Engineer: A tryptophan on a strand, beside a helical surface, marks this site on the target, a virulence factor domain-containing protein from Rhodobacterales.

The target sequence is: MSDLTLLCWRDIPAQIIVGKGRKAIKIQLSDKFEKAIDRCAMKANLKDSDSYLGEWKKLVFKHSESTDKEAAEKESDRLEQKFDAKTLKLYVDNDGWTPIQFK

The starting binder, a nanobody, is: QVQLVESGGGLVQAGGSLRLSCAASGSTISHRAVGWYRQAPGKERELVAAIGGRSGLTYYADSVKGRFTISRDNAKNTVYLQMNSLKPEDTAVYYCAALDPEELSVYWGQGTQVTVSS

Here is the predicted structure of the unmutated complex.
């Protein structure tokens, strides 16, 4: 089993990394995710470096797919489908954190 | 690895203008968030302006709104801070910083001194 890592700003994902080192499979999610992150960051009145740059985090999981590439592609499809425009707006309205209705 | 080099600082009289440059090497910053920070002696470093990566959204501290403009030139791998109507209160060392999302780290430049005389 290999590590699957989500690079997130608060609870909004931006990138998927599967495996380690230079052989890791990396998928940048579509631009709607970064746009949502930046809207949240601008609303938060970024008054110091820790308010914006310090909210990035990695979430690490194990996957049991047959290949790292297949795992990355499945997670990308899941996230792209999960975060439609309506859902992203709810995350932005909740300052980048998972809305209570999804917890 | 990303290396950032600031330039364009100097001594200028109040009411004058300067343009700071943040040139990147080692990797592109065309899709990375970049911020300009400043630190005056005895004060905490503060964010002055920022530009989002893919979004292109900009932020300005209230103290510089209408006077400063952040911009990006992807062909030159460079972010600029145009500073107009400078005041003595703008005197500080100015730093650019870029986020590396894969390493969860901030890359800082060395800083460039801006001094605004009365």
């Amino acid at each position: 089993m290999s590590d699957l890592t989500l690079l997130c700003w608060r609870d909004i994902p931006a990138q998927i990394i599967v495996g380690k080192g230079r052989k890791a499979i990396k998928i940048q999610l579509s631009d709607k995710f970064e746009k949502a992150i930046d809207r949240c960051a601008m609303k938060a009145n970024l008054k110091d470096s820790d308010s914006y740059l310090g909210e990035w985090k990695k979430l690490v999981f194990k996957h049991s797919e047959s290949t790292d590439k297949e795992a990355a592609e499945k997670e990308s499809d899941r996230l792209e489908q999960k975060f439609d425009a309506k859902t992203l707006k709810l995350y932005v309205d909740n300052d980048g954190w998972t809305p209570i209705q999804f917890k | 690895q990303v290396q950032l080099v600031e330039s364009g600082g100097g001594l200028v009289q109040a009411g004058g203008s300067l343009r700071l440059s943040c040139a990147a090497s080692g990797s592109t910053i065309s899709h990375r968030a970049v911020g300009w920070y400043r630190q005056a002696p005895g004060k905490e470093r503060e964010l002055v302006a920022a530009i989002g990566g893919r979004s292109g959204l900009t932020y300005y501290a209230d103290s510089v709104k209408g006077r400063f403009t952040i911009s990006r030139d992807n062909a030159k791998n460079t972010v600029y801070l145009q500073m107009n109507s400078l005041k003595p209160e703008d005197t500080a060392v100015y730093y650019c910083a870029a986020l590396d999302p894969e390493e969860l780290s901030v890359y800082w430049g060395q800083g460039t001194q801006v001094t605004v005389s009365s």

Numbering runs sequentially along each chain, with no antibody scheme. What are the comparisons based on?

Analyst: Every structure and outcome is computed, and none is confirmed by experiment. Each trial makes replacements in the best design so far, the incumbent, and is judged against it.

Engineer: Any binding penalty from L104N, in CDR3?

Analyst: Yes, a predicted penalty. Neither the starting binder nor this more polar variant docks reliably, so contacts cannot explain it.

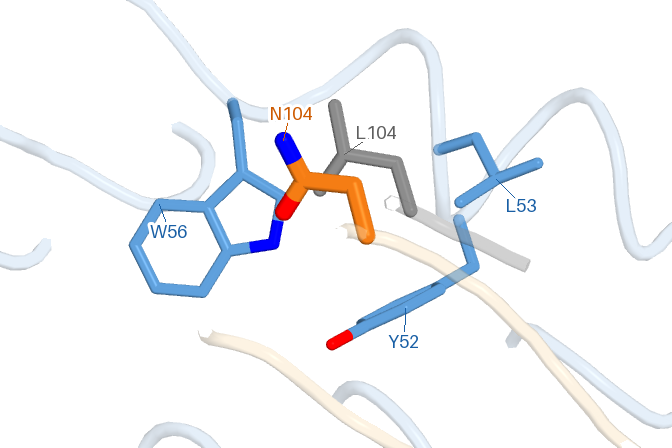
L104N near target Tyr52, Leu53 and Trp56, with the old binder laid onto the new pose, the old side chain gray, the new orange and target residues blue. In every panel, a dashed line is a polar contact in that particular model; the discussion ignores those that don't recur across predictions.

Engineer: If the Y59N/L104S variant were made, would it lose grip on the target?

Analyst: Yes, its grip is expected to loosen. Large side chains in CDR2 and CDR3 become small and polar, but the pose remains uncertain and neither replacement can be singled out.

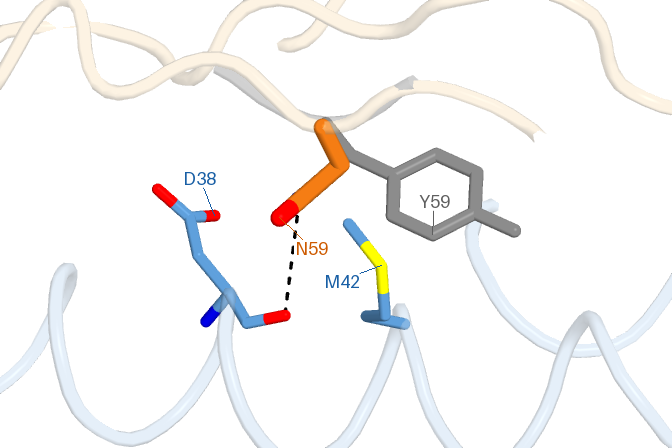
Y59N near target Asp38 and Met42, with the old binder laid onto the new pose.

Engineer: Could L104P cost the binder some grip?

Analyst: Yes, the modelled grip loosens. Proline restricts a loop's backbone, though there is no dependable pose to show whether that matters here. The start remains the incumbent.

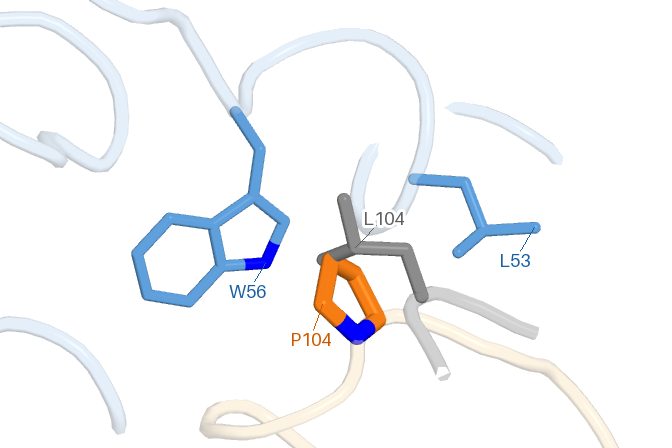
L104P near target Leu53 and Trp56, with the old binder laid onto the new pose.

Engineer: Any penalty from V106A, also in CDR3?

Analyst: None; it's a predicted bonus, and this becomes the incumbent. The binder now settles into a credible pose. Its Ala106 only grazes target Leu53, so the smaller side chain may help by letting the loop sit differently.

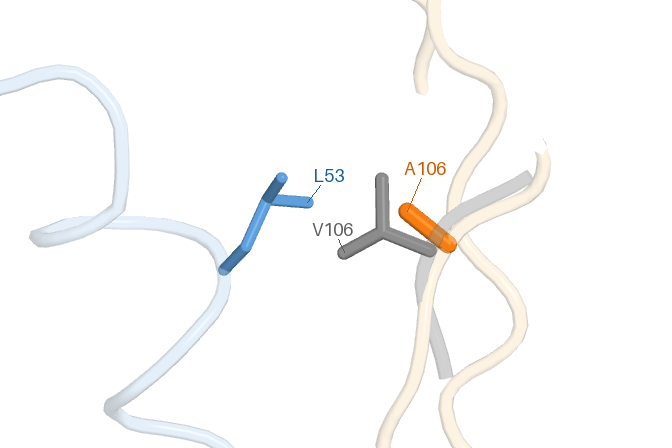
V106A beside target Leu53.

Engineer: Would a G53S/L57I variant lose its hold?

Analyst: Yes, its predicted hold weakens. In the incumbent's CDR2, Gly53 makes a backbone hydrogen bond to target Glu34, and Leu57 rests against target Asp38 and Met42. The variant cannot be placed reliably, leaving the cause open.

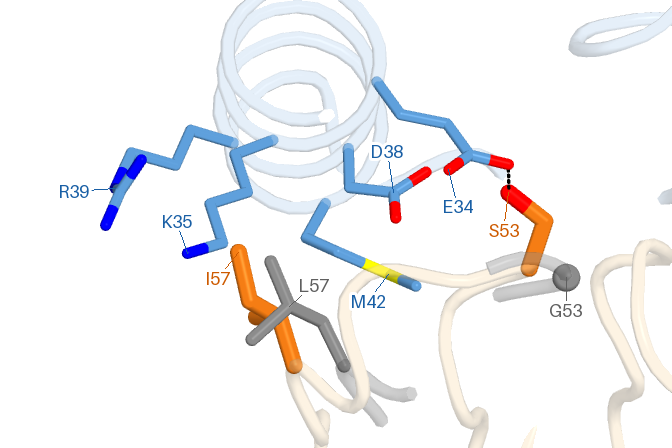
G53S/L57I with target Glu34, Lys35, Asp38, Arg39 and Met42.

Engineer: Could L57F/L99Y cost some grip?

Analyst: Yes, the computed grip loosens. Binder Leu57 lies against target Asp38 and Met42, and Leu99 in CDR3 against target Tyr52 and Leu53. With rings at both positions the pose becomes uncertain, and either replacement could be responsible.

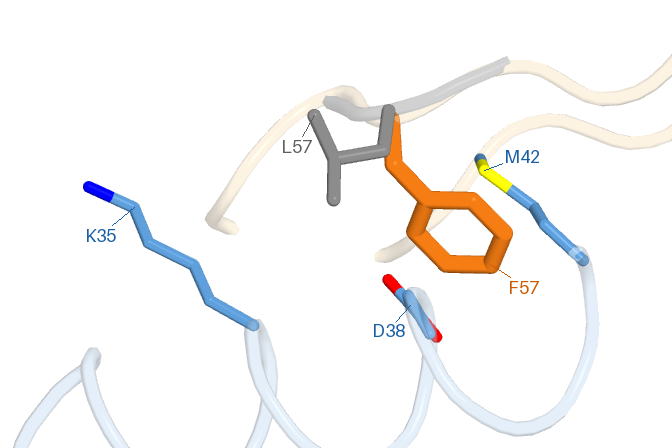
L57F near target Lys35, Asp38 and Met42, with the variant laid onto the earlier pose.

Engineer: Any binding penalty from I29F/A33L/L104N?

Analyst: None; the prediction improves, and all three carry forward. In CDR1, Ala33 has no lasting contact, whereas Leu33 reaches target Leu46 and Tyr52. The binder's framework Leu47 also gains contact with target Leu46. Binder position 29 makes no steady contact either way, and 104 trades packing against target Trp56 for a light touch on Leu53. The new hydrophobic packing plausibly drives the gain, but no variant isolates it.

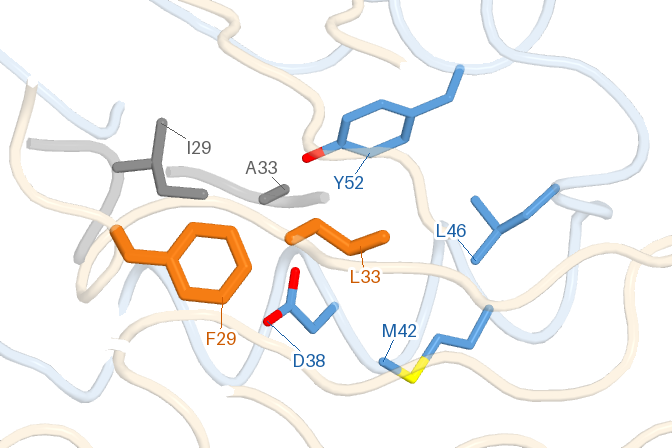
I29F/A33L with target Asp38, Met42, Leu46 and Tyr52.

Engineer: If L57I were made alone now, would the binder lose grip?

Analyst: No, its grip is predicted to tighten, giving a new incumbent. Binder Ile57 keeps the leucine's contacts with target Lys35, Asp38 and Arg39 but leaves Met42, while binder Leu33 shifts from target Tyr52 to Met42. The two side chains may share the helical surface better in this setting.

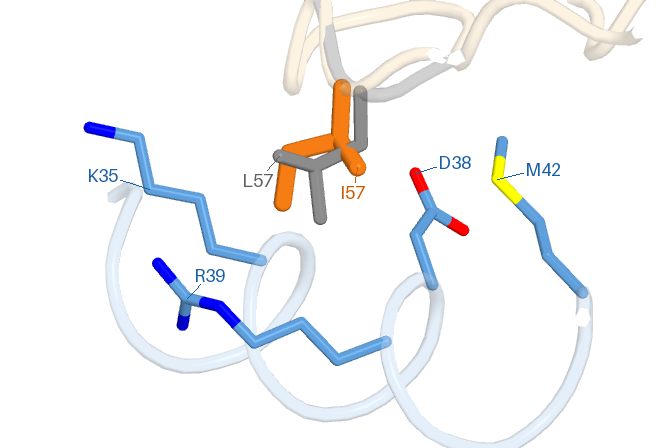
L57I against target Lys35, Asp38, Arg39 and Met42.

Engineer: Could L33G/D100S weaken the hold?

Analyst: Yes, the modelled hold weakens sharply, and no reliable pose remains. Glycine removes the side chain that covers target Met42 and Leu46, whereas Asp100 in CDR3 only brushes target Leu53. That makes the lost leucine the likelier cause, though the replacements come together.

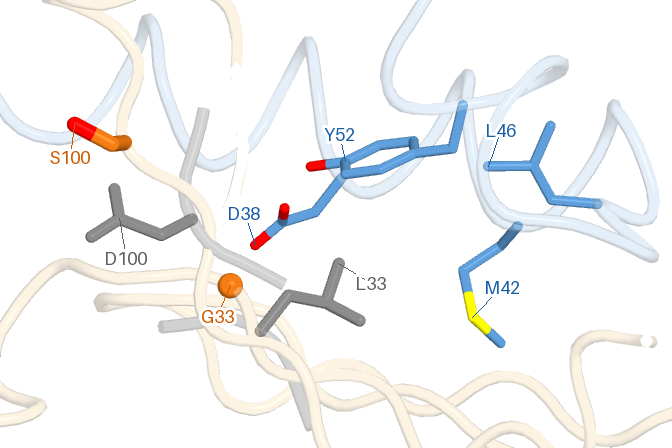
L33G/D100S with target Asp38, Met42, Leu46 and Tyr52.

Engineer: Any penalty from S55G, in CDR2?

Analyst: Yes, a large predicted one. Binder Ser55 nestles against target Glu34, Lys35 and Asp38, with a backbone hydrogen bond to Glu34 and a hydrogen bond to Asp38. Glycine holds none of these steadily, and binder Arg54 loses target Gln28 too. A small hydroxyl is a good partner for a carboxylate, and it probably anchors this loop.

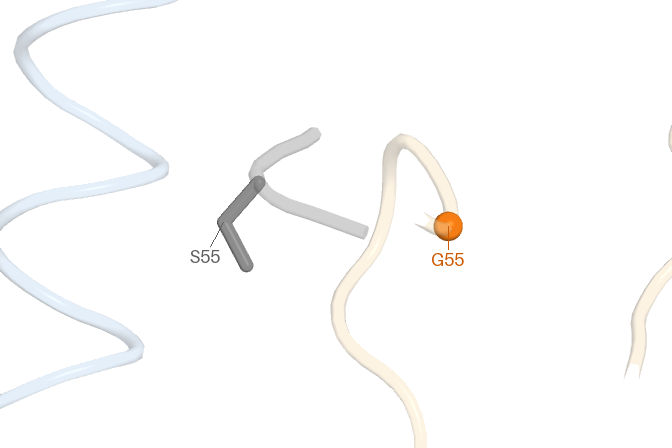
S55G, with the old binder laid onto the new pose and no target residue close enough to draw.

Engineer: Would an S30G/G53S variant lose grip?

Analyst: No, its expected grip stays about the same, and the incumbent stands. Position 30 in CDR1 has no stable contact either way, and binder position 53 gives up only a faint touch on target Glu34 and Asp38. Other changes may cancel out: target Gln28 passes from binder Arg54 to His31, for instance, and target Met42 from binder Leu33 to Ile57.

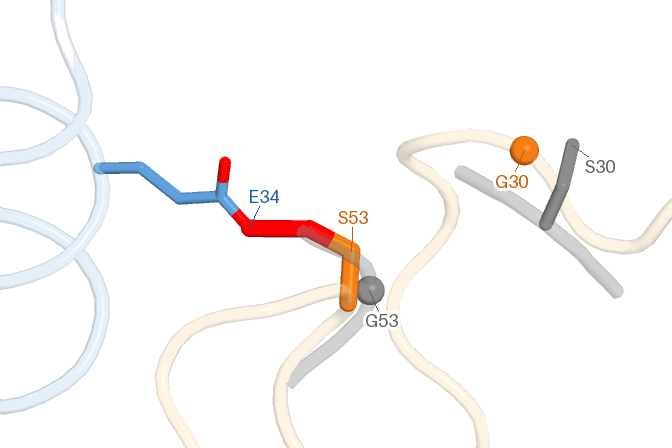
S30G/G53S with target Glu34.

Engineer: Could S55N/L99A/P101G cost the binder some grip?

Analyst: Yes, a great deal in the prediction, and the docking becomes uncertain. The binder loses the serine that bonds to target Asp38, the leucine against target Ser49 and Tyr52, and the CDR3 proline against target Trp56. Any of those losses could contribute.

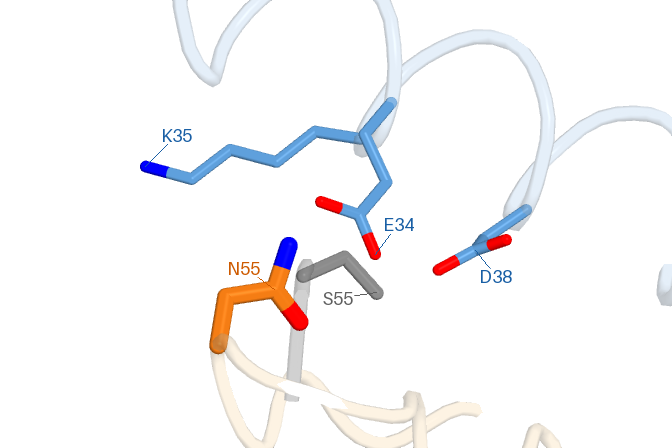
S55N near target Glu34, Lys35 and Asp38.

Engineer: Any binding penalty from L33F/R54K/L99Y?

Analyst: Yes, a heavy computed penalty, with no trustworthy pose. Arg54 in CDR2 lies against target Gln28 and holds target Glu34 through a salt bridge and a backbone hydrogen bond. Lysine keeps the charge but lacks arginine's flat, branched tip. Rings also replace the leucines facing target Met42 and Leu46, and Ser49 and Tyr52, so the cause is unresolved.

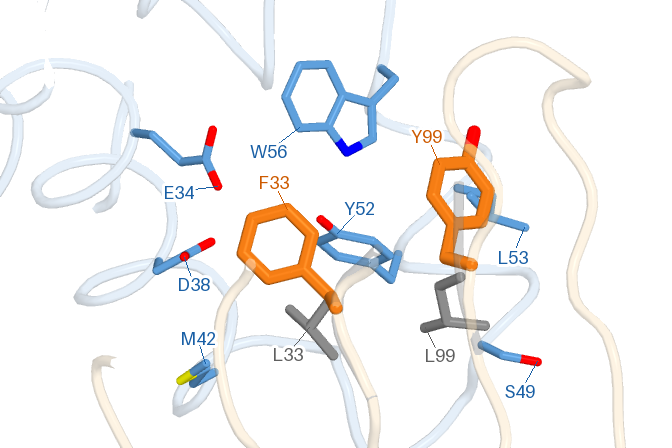
L33F/L99Y near target Glu34, Asp38, Met42, Ser49, Tyr52, Leu53 and Trp56, with the variant laid onto the earlier pose.

Engineer: If S55R/I57E/P101I were made, would it lose its hold?

Analyst: Yes, its predicted hold is far weaker, and its placement is unclear. Arginine may be too long for the serine's niche at target Glu34 and Asp38. Glutamate could pair with target Lys35 or Arg39, which the old isoleucine touches, but would also face Asp38. The proline on target Trp56 goes too, so these effects cannot be separated.

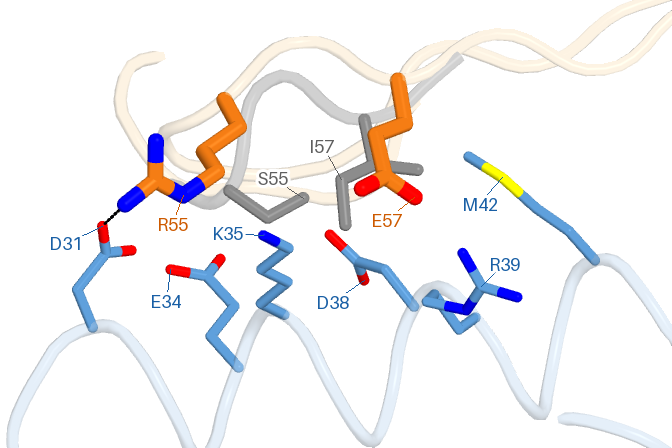
S55R/I57E with target Asp31, Glu34, Lys35, Asp38, Arg39 and Met42.

Engineer: Could P101K alone cost some grip?

Analyst: Yes, the modelled grip loosens greatly. Like the proline, binder Lys101 touches target Trp56, and it adds packing against target Leu7 and a salt bridge to Glu34. But binder Ser55 loses its backbone hydrogen bond to that glutamate, while binder Ile57 and Leu47 lose target Asp38 and Lys47, respectively. The new salt bridge seems to come at the expense of the existing fit.

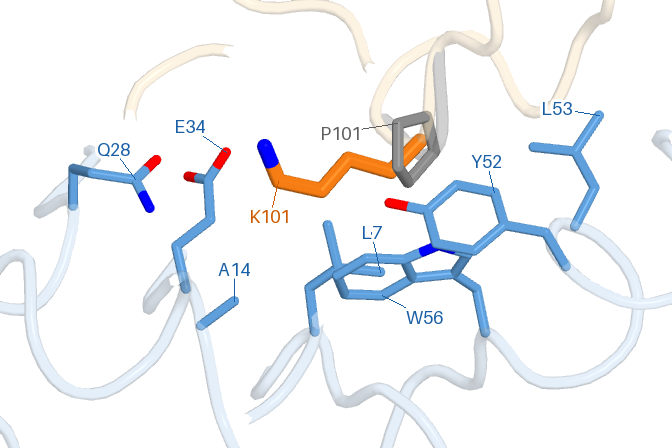
P101K among target Leu7, Ala14, Gln28, Glu34, Tyr52, Leu53 and Trp56.

Engineer: Any penalty from L33F/G52R/E102D?

Analyst: Yes, a steep predicted one, and the binder no longer docks reliably. Its Gly52 in CDR2 skims target Asp38 and Met42, where arginine may lack room. Its Glu102 in CDR3 forms a salt bridge with target Lys26, which the shorter aspartate may not reach. Phenylalanine also adds bulk against target Met42 and Leu46, so any of the three could matter.

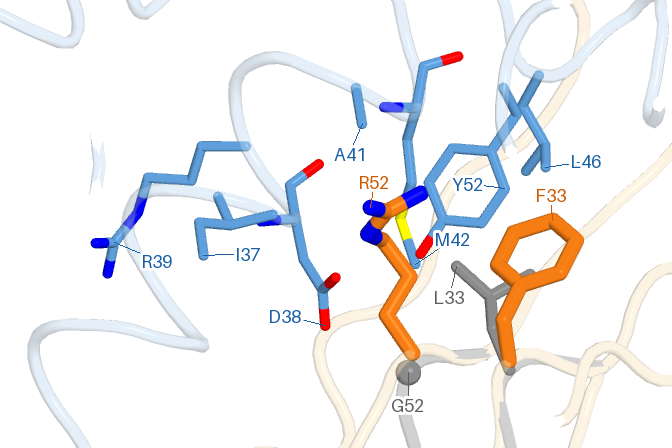
L33F/G52R near target Ile37, Asp38, Arg39, Ala41, Met42, Leu46 and Tyr52, with the variant laid onto the earlier pose.

Engineer: Would an L99F/D100E variant lose grip?

Analyst: No, its grip is expected to tighten, and both replacements enter the incumbent. Binder Phe99 keeps target Ser49 and Tyr52 and also reaches Leu46 and Leu53, a largely hydrophobic patch suited to a broad ring. Binder Glu100 loses the aspartate's faint touch on target Leu53. Elsewhere, binder Glu102 gains target Ile17, and binder Ile57 leaves target Asp38. The ring is the likelier contributor, but it is not tested alone.

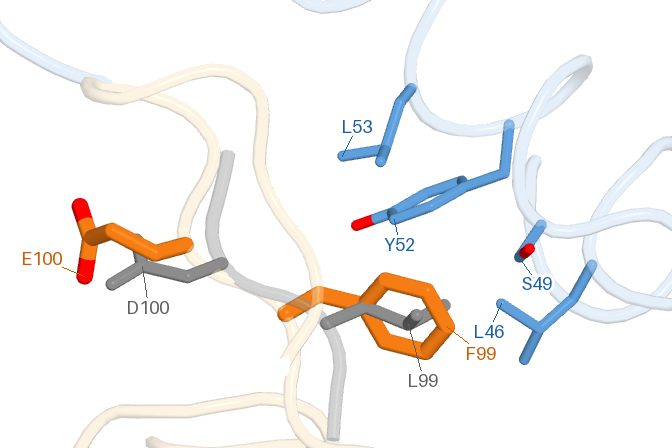
L99F/D100E with target Leu46, Ser49, Tyr52 and Leu53.

Engineer: Could L33F/G52A weaken the hold?

Analyst: Yes, the computed hold is much weaker. Binder position 33 keeps target Met42 but trades Leu46 for Tyr52, and binder Ala52 presses on target Asp38, which the glycine only grazes. Binder Tyr37 loses its hydrogen bond to the backbone of target Leu46, and binder Ser55 its backbone bond to target Glu34. Added bulk at either position may nudge the binder out of place.

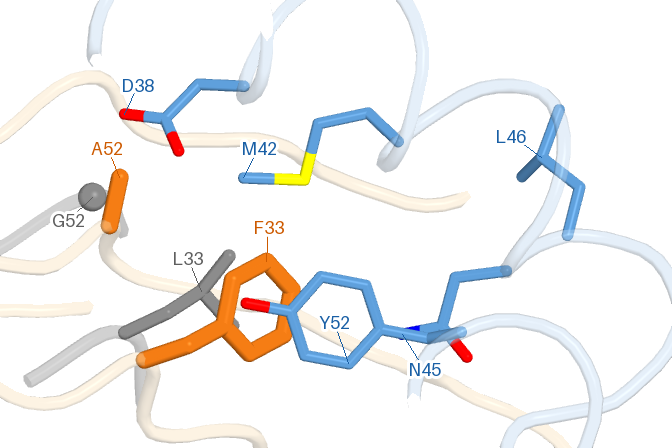
L33F/G52A with target Asp38, Met42, Asn45, Leu46 and Tyr52.

Engineer: Any binding penalty from I57L/F99Y?

Analyst: None; it's a predicted bonus, and both are kept. Binder Tyr99 retains the phenylalanine's packing and adds a hydrogen bond to target Ser49. Binder Leu57 keeps target Lys35 and Arg39 and takes over Met42 from binder Leu33. Either change could help. Tyr99 also appears in two losing variants, so its value seems to depend on the replacements around it.

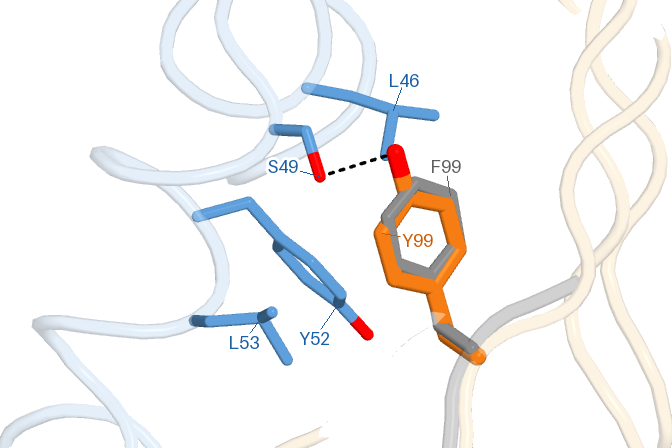
F99Y against target Leu46, Ser49, Tyr52 and Leu53.

Engineer: Which design is best overall?

Analyst: That last one, predicted to bind far better than the start, and in a confident pose. It carries I29F/A33L/L99Y/D100E/L104N/V106A, with position 57 back to leucine.

Its sequence is: QVQLVESGGGLVQAGGSLRLSCAASGSTFSHRLVGWYRQAPGKERELVAAIGGRSGLTYYADSVKGRFTISRDNAKNTVYLQMNSLKPEDTAVYYCAAYEPEENSAYWGQGTQVTVSS

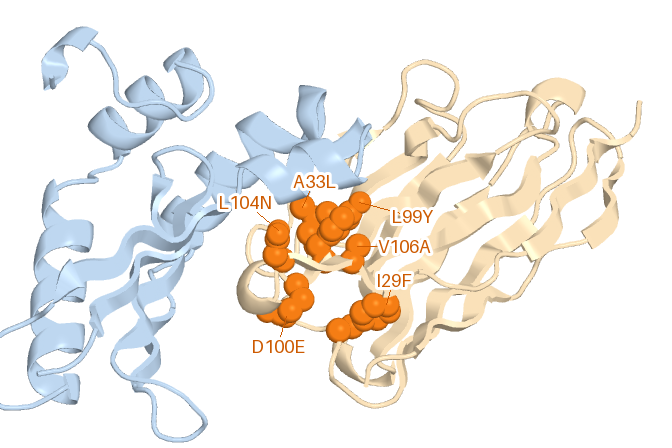
The final complex, with the target pale blue, the binder pale orange and side chains that differ from the start as orange spheres.

Engineer: What does this target want from a binder?

Analyst: The predictions favor a CDR2 that hydrogen bonds to the target's acidic helical residues. Binder Gly53, Arg54 and Ser55 make backbone bonds to target Glu34, and the serine's small hydroxyl pairs with target Asp38. Nearby, they favor medium aliphatic side chains: leucine at binder position 33 against target Leu46, and leucine or isoleucine at 57 along target Lys35 and Arg39. The binder's framework Tyr37 and Leu47 also hold target Leu46, and its Tyr59 rests on target Met42.

In CDR3, they favor an aromatic ring at 99 over target Leu46, Tyr52 and Leu53, with tyrosine also bonding to target Ser49. Binder Pro101 lies on target Trp56, and binder Glu102 pairs with target Lys26.

They disfavor glycine at binder position 55 and lysine at 101, each costly alone. Larger residues at 52 or 55, and glycine or phenylalanine at 33, also look worth avoiding, though that evidence comes only from combined replacements.